Designing a minibinder against a DUF86 domain-containing protein

The target is a DUF86 domain-containing protein from Bacillota.

Target sequence: MELAWIIEHGLQLSIQVVLDIGTHILAEEGIIVDEYSNIFGELAELGVLPEKFARDISGMSGFRNILVHEYGKVDMEKVADIMNHHLNDFRQYARYIVKYLGWSF

Starting binder: MSVAKYNREKLIEYAREAVKSGNISKEEKKEVLSDILYFLDEEEDMEDIEEEIIMTAELLKLLAEIIKM

Computed backbone of the complex, before any changes:
Amino acid sequence: MELAWIIEHGLQLSIQVVLDIGTHILAEEGIIVDEYSNIFGELAELGVLPEKFARDISGMSGFRNILVHEYGKVDMEKVADIMNHHLNDFRQYARYIVKYLGWSF
Amino acid sequence: MSVAKYNREKLIEYAREAVKSGNISKEEKKEVLSDILYFLDEEEDMEDIEEEIIMTAELLKLLAEIIKM
């Protein structure tokens, strides 16, 4: 309902921003990816993310489609799965980006 | 620095305004990044899953704004 709608939108926004940050970093390094799935591997090659972490989150680009349901209905089982297994991945990604930005200064 | 929920919201808004202005010093940028790390660590203890998800999204948005500076 309204709570599930807020949770779904928050997760969708987080996924989109993760991809946007990655794409921006790669573009500044002259790297253009054709597929969102390649973002995390390229970030690992630059040293932005540890290689194991990048592999562990490689499926994040597909989470946007997992959250969308026919007629915009929220699939609470899939929302719960992402919260239980991947919410920390968003926070850990943010930590690596902070470290990258701090070392670039 | 210890930040309550009210202070978190104020700090995030201040950081967004400073970044948008384009006049944040290198030291201020480092302080904002340090605060973001602090909030990420506090987030792990939050009981309200809705607030946790919203805060994660807001912190990511702030990082996106900083990287574009």
């Amino acid at each position: 309902m309204e709570l599930a709608w807020i949770i779904e939108h928050g997760l969708q926004l987080s996924i989109q921003v993760v991809l946007d940050i990655g794409t921006h970093i790669l573009a500044e390094e002259g790297i253009i990816v054709d597929e969102y799935s390649n973002i995390f591997g390229e970030l690992a090659e630059l040293g932005v993310l540890p290689e194991k972490f990048a592999r562990d989150i490689s499926g994040m680009s597909g989470f946007r489609n997992i959250l969308v349901h026919e007629y915009g209905k929220v699939d609470m089982e899939k929302v719960a799965d992402i919260m239980n297994h991947h919410l920390n991945d968003f926070r850990q990604y943010a930590r690596y980006i902070v470290k990258y930005l701090g070392w670039s200064f | 620095m210890s930040v309550a929920k009210y202070n978190r919201e104020k700090l995030i808004e201040y950081a967004r305004e400073a970044v948008k202005s384009g006049n944040i010093s290198k030291e201020e940028k480092k302080e904002v990044l340090s605060d973001i790390l602090y909030f990420l660590d506090e987030e792990e203890d939050m009981e309200d899953i809705e607030e946790e998800i919203i805060m994660t999204a807001e912190l990511l948005k702030l990082l996106a704004e900083i990287i574009k500076m």

All structures and changes in binding described here are predictions, not measurements.

We begin by swapping the binder's Leu37 to Tyr, Asp41 to Lys, Ile67 to Met and Lys68 to Leu. Computed binding drops sharply against our reference, the starting design. Tyr37, Met67 and Leu68 keep their predecessors' contacts, but position 41 loses its salt bridge to target Arg95, as does binder Glu44. Placing a positive lysine near that arginine is a plausible cause.

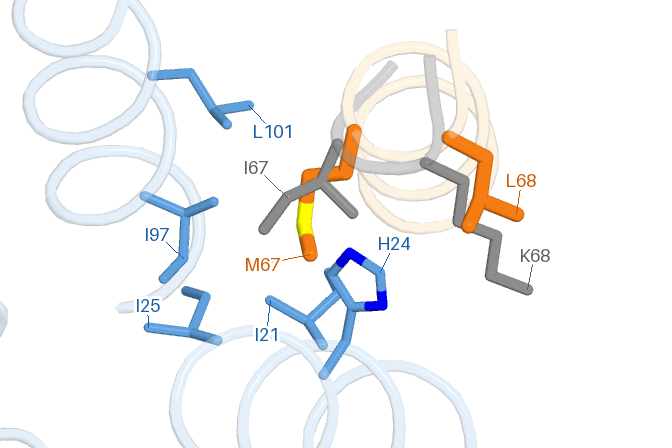
Ile67 to Met and Lys68 to Leu near target Ile21, His24 and Leu101, with old side chains gray, new ones orange and target residues blue. In every panel, a dashed line is a polar contact in that particular model; the text counts only contacts that most of the models share.

Next, Leu40 to Val with Glu44 to Asp is expected to reduce affinity. In the binder's second helix, Leu40 lies against target Arg91, Ala94 and Arg95, while valine reaches only Arg95. Aspartate loses the salt bridge to that arginine, so both replacements may be too short.

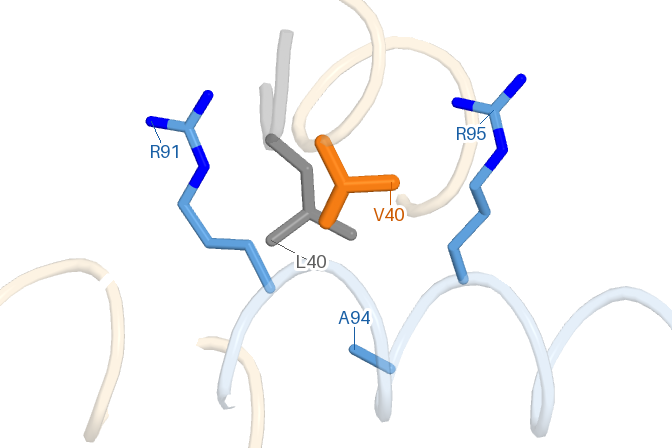
Leu40 to Val beside target Arg91, Ala94 and Arg95.

With Ile54 to Met and Leu60 to Asn, computed binding falls a long way. Both sit in the third helix, where Met54 still meets target Ile6. Leu60 covers target Ser14, Val17, Val18 and Ala94, but asparagine retains only Val17, probably a poor match for this largely greasy patch.

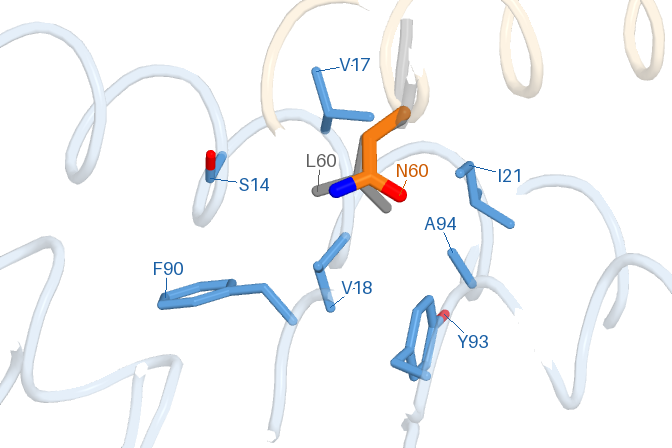
Leu60 to Asn near target Ser14, Val17, Val18 and Ala94.

Pairing Leu37 to Val with Leu40 to Tyr sends computed binding down. Val37 keeps target Val98 but lets go of Arg95. Tyr40 gains a backbone hydrogen bond to that arginine, which may not make up for another loss of binder Glu44's salt bridge.

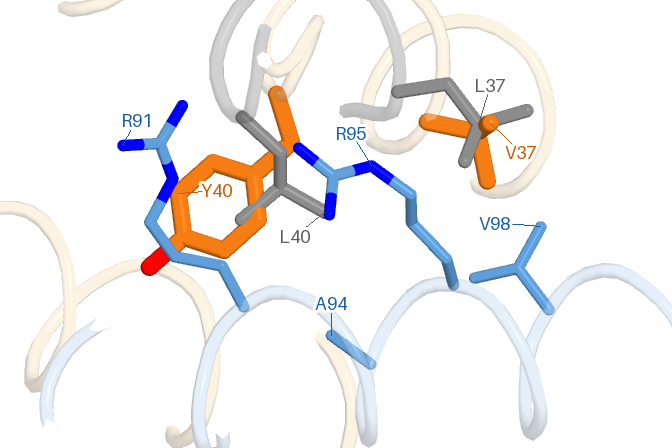
Leu37 to Val and Leu40 to Tyr by target Arg91, Arg95 and Val98.

Now take Leu33 to Arg, Leu40 to Ile, Ile53 to Pro and Ile67 to Met. This mutant is expected to reduce affinity greatly, and it has no reliable modelled placement. Arginine brings charge where Leu33 meets target Val98, Leu101 and Phe105, and proline could disrupt the third helix.

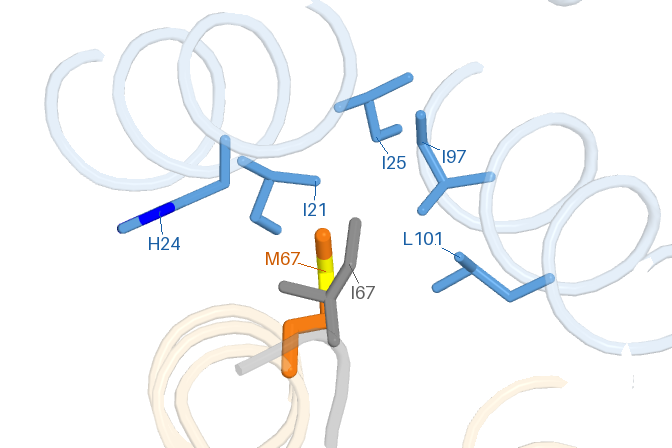
Ile67 to Met near target Ile21, His24, Ile25 and Leu101.

Computed binding also goes down for Glu44 to Gly, Ile49 to Phe, Glu50 to Asp and Lys68 to Arg. Phe49 stays on target Met83, but Gly44 gives up the bridge to Arg95, Asp50 loses Ile6, and Arg68 only grazes His24. These losses may add up.

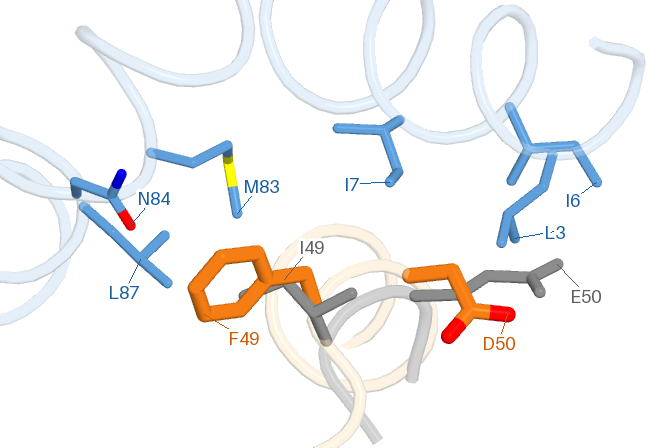
Ile49 to Phe and Glu50 to Asp near target Leu3, Ile6 and Met83.

Lys30 to Glu together with Leu63 to Glu is expected to reduce affinity severely. No trustworthy complex emerges. In the reference, Lys30 rests on target Phe105 and Leu63 on Ala94, Ile97 and Val98, a nonpolar cluster where a charge would probably be costly.

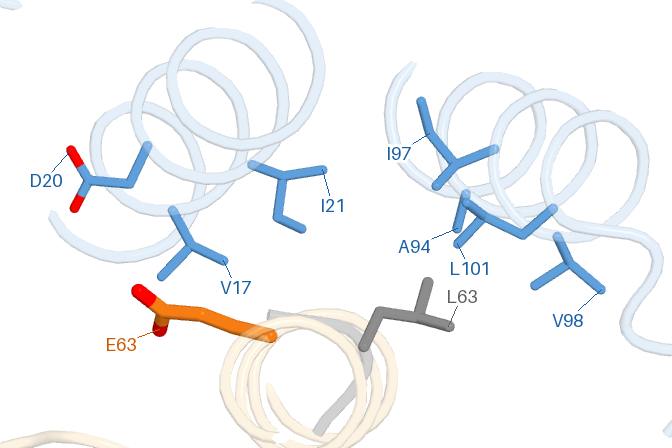
Leu63 to Glu near target Ala94, Ile97 and Val98.

For Glu43 to Lys with Leu60 to Ala, computed binding plunges. Position 43 loses its salt bridge to target Arg91, and Ala60 touches only target Val17 and Phe90. The binder shifts position, perhaps because it has lost both an attraction and a bulky anchor.

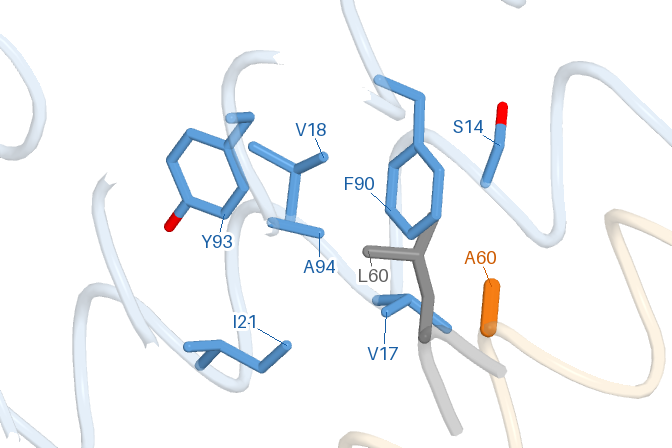
Leu60 to Ala near target Ser14, Val17, Val18 and Phe90.

The combination of Met1 to Asn, Tyr6 to Lys, Leu37 to Ala and Ile53 to Val is expected to enhance affinity. Positions 1 and 6 have no lasting contact with the target. Ala37 keeps target Val98 while releasing Arg95, and Val53 keeps Ile7, Gly10 and Met83. Binder Ala57 now meets target Gly10, so smaller side chains may let the helices settle closer, though no swap is isolated. This becomes the reference.

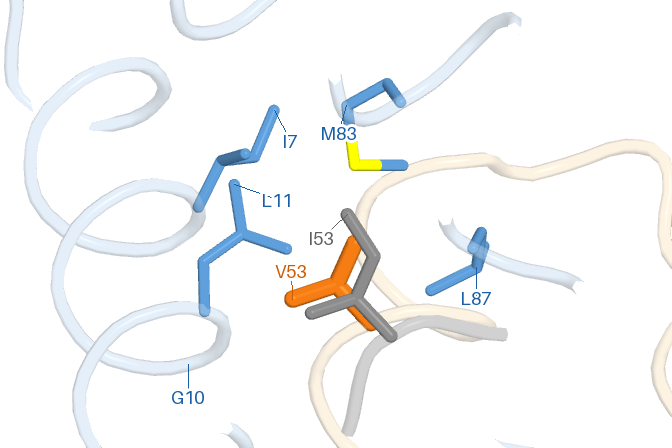
Ile53 to Val beside target Ile7, Gly10 and Met83.

On that background, Ser34 to Glu and Glu43 to Ala raise computed binding. Before and after, position 34 only brushes target Val98 and position 43 only brushes Arg91, so the contacts do not explain the gain. Both swaps join the reference.

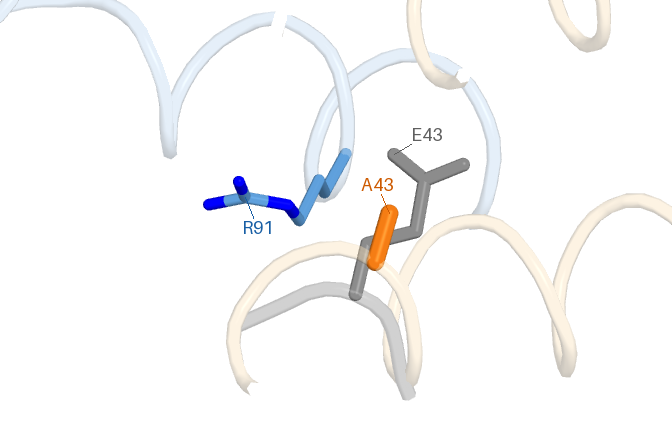
Glu43 to Ala near target Arg91.

Glu44 to Ala with Ala57 to Ile brings computed binding steeply down. Ala44 largely withdraws from target Arg91. Ile57 meets target Gly10 and Leu13 as alanine did, but its bulk may push the helices apart, since binder Ile49 loses target Met83.

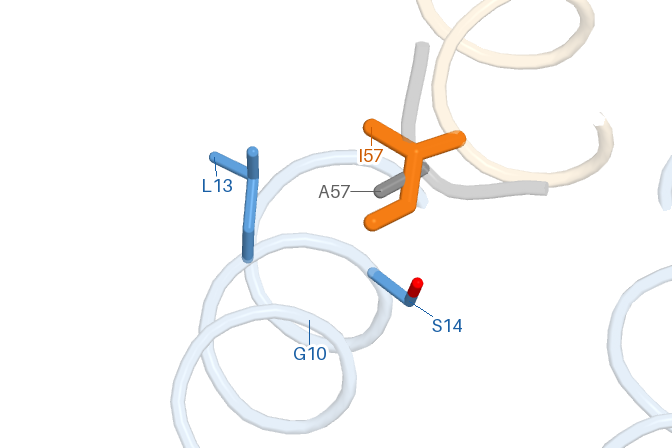
Ala57 to Ile facing target Gly10, Leu13 and Ser14.

When we swap Leu40 to Ile and Glu44 to Gln, computed binding goes up. Position 40 trades a backbone hydrogen bond to target Arg91 for packing against it, and Gln44 stays on that arginine, suggesting that reach matters more here than charge. Binder Glu34 and Ala37 also settle onto target Val98. The pair is carried into the reference.

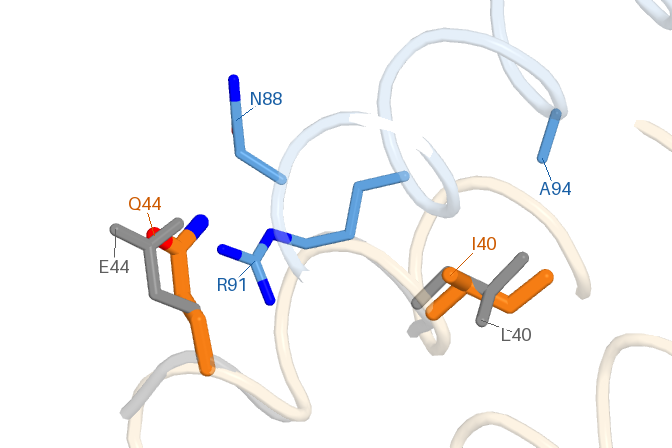
Leu40 to Ile and Glu44 to Gln near target Arg91 and Ala94.

Lys30 to Ile plus Ile40 to Phe is expected to reduce affinity considerably. Ile30 moves from target Phe105 to Trp103, and Phe40 adds target Ala94. However, binder Glu34 and Ala37 leave target Val98 and Lys29 leaves Phe105, as though the ring levers the second helix away.

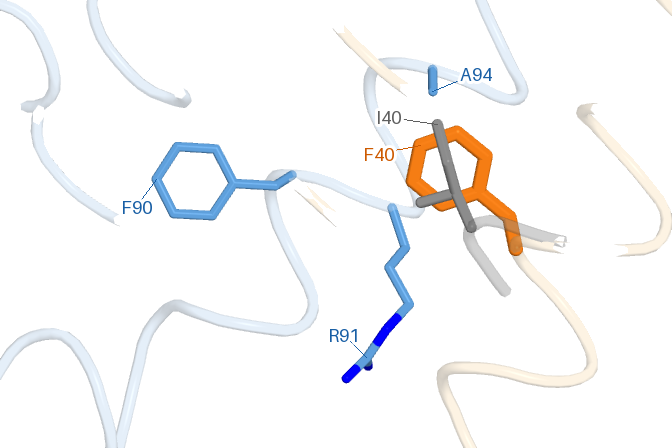
Ile40 to Phe beside target Phe90, Arg91 and Ala94.

Consider Leu33 to Trp, Ile40 to Tyr, Glu50 to Leu and Leu60 to Thr. Computed binding falls heavily, and the binder finds no convincing position. Large rings may crowd the second helix's interface, while threonine probably cannot replace Leu60 against target Ser14, Val17 and Phe90.

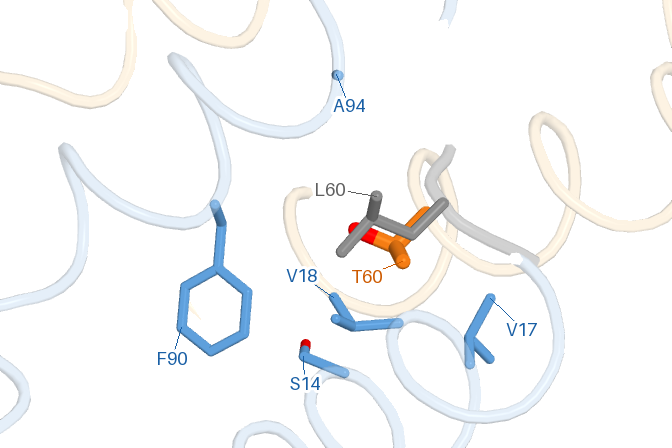
Leu60 to Thr near target Ser14, Val17 and Phe90.

A large drop in computed binding follows Glu34 to Arg, Asp41 to Glu, Ala57 to Gly and Leu63 to Gln. The model is too uncertain to show new contacts. Glycine could loosen the third helix, and glutamine puts a polar group where leucine met target Ala94.

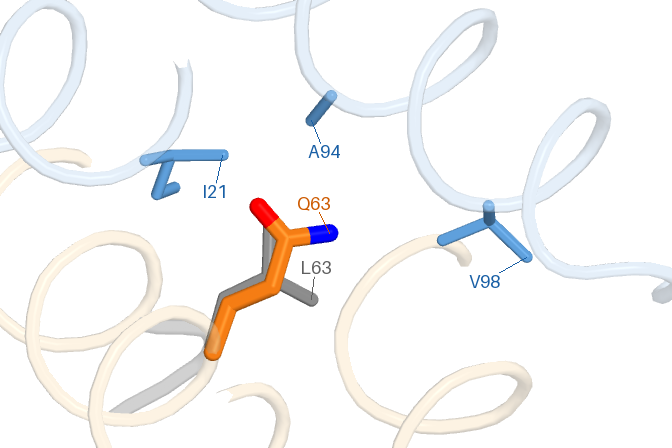
Leu63 to Gln near target Ile21, Ala94 and Val98.

Glu50 to Ser with Leu63 to Asn is expected to reduce affinity markedly, again without a dependable complex. Serine may be too short to follow Glu50 onto target Leu3 and Ile7. Every polar replacement of Leu63 has fared badly, although always alongside other swaps.

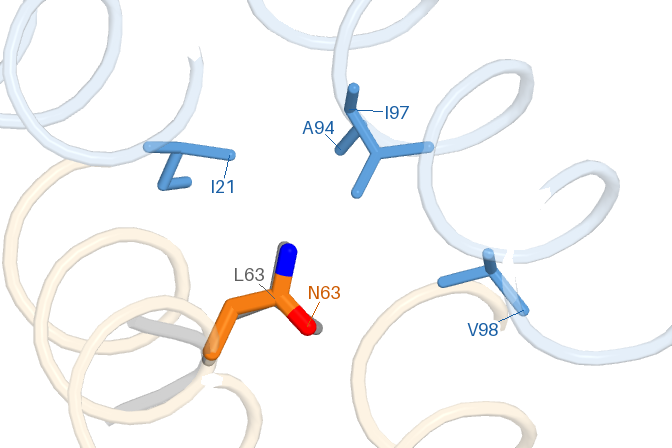
Leu63 to Asn near target Ala94, Ile97 and Val98.

With Lys29 to Asp, Ile40 to Phe, Ile67 to Asp and Lys68 to Leu, computed binding goes far down, and the placement is unresolved. Aspartate seems ill suited to Ile67's site on target Ile21 and Leu101, and leucine cannot reproduce the salt bridge Lys68 now makes with target Asp20.

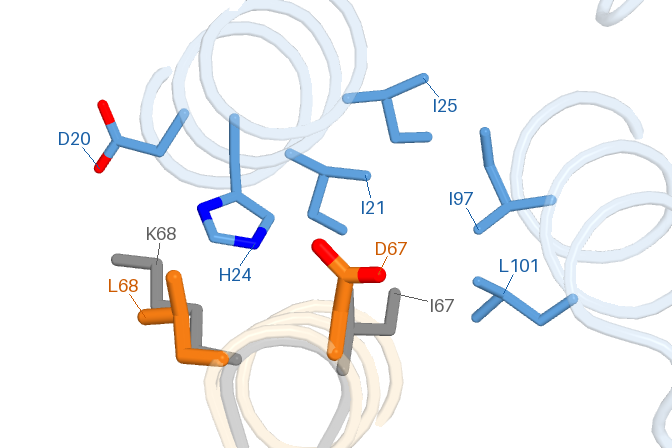
Ile67 to Asp and Lys68 to Leu near target Asp20, Ile21, His24 and Leu101.

Thr56 to Asn and Ala64 to Arg are expected to reduce affinity substantially. Asn56 picks up target Arg91, and Arg64 keeps Ile21 while adding Val17 and a salt bridge to Asp20. Yet binder Leu33, Glu34 and Ala37 all lose target Val98, so the local gains may come at the expense of overall fit.

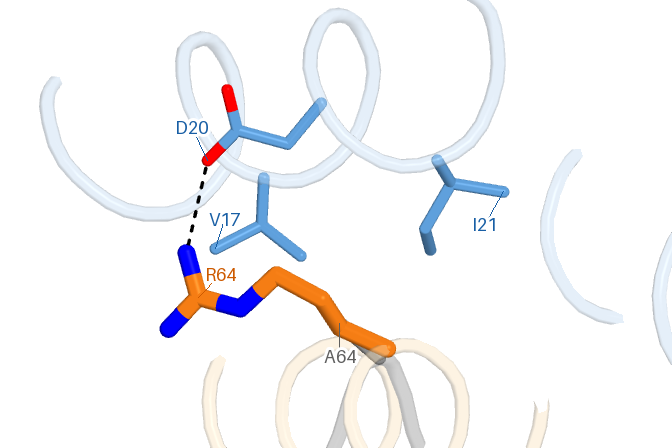
Ala64 to Arg beside target Val17, Asp20 and Ile21.

The best design is therefore the reference carrying Met1 to Asn, Tyr6 to Lys, Ser34 to Glu, Leu37 to Ala, Leu40 to Ile, Glu43 to Ala, Glu44 to Gln and Ile53 to Val. Its computed binding is far above the starting design's, and its interface is modelled with confidence.

Final binder: NSVAKKNREKLIEYAREAVKSGNISKEEKKEVLEDIAYFIDEAQDMEDIEEEVIMTAELLKLLAEIIKM

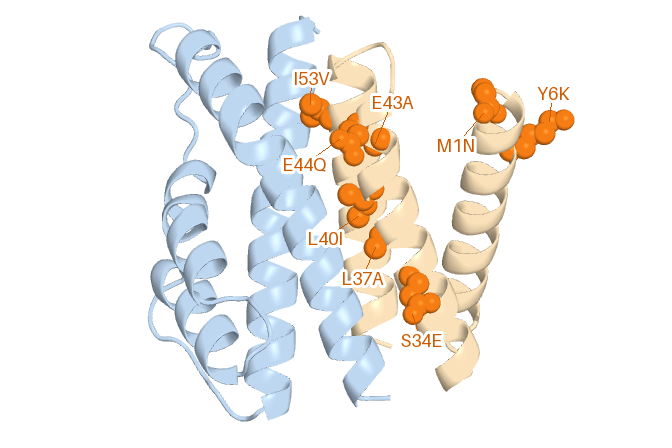
The final complex, with the target pale blue, the binder pale orange and side chains that differ from the start as orange spheres.

So what does this target want? Bearing in mind that swaps always came in groups, the predictions favor aliphatic side chains at binder positions 33, 60, 63 and 67, covering the target's nonpolar surface around Val17, Ile21, Phe90, Ala94, Val98 and Phe105. They favor compact residues at binder positions 37, 53, 57 and 64, with isoleucine at 40 and glutamine at 44 against target Arg91. The favored design also pairs binder Asp41 with target Arg95, Glu52 with Arg91, and Lys68 with Asp20.

The predictions argue against polar or much smaller replacements for the binder's aliphatic anchors, aromatic rings at 40, bulk at 57 or 64, proline or glycine in the third helix, and lysine facing the target's arginines. An extra contact appears to be worth little if it unseats the rest of the interface.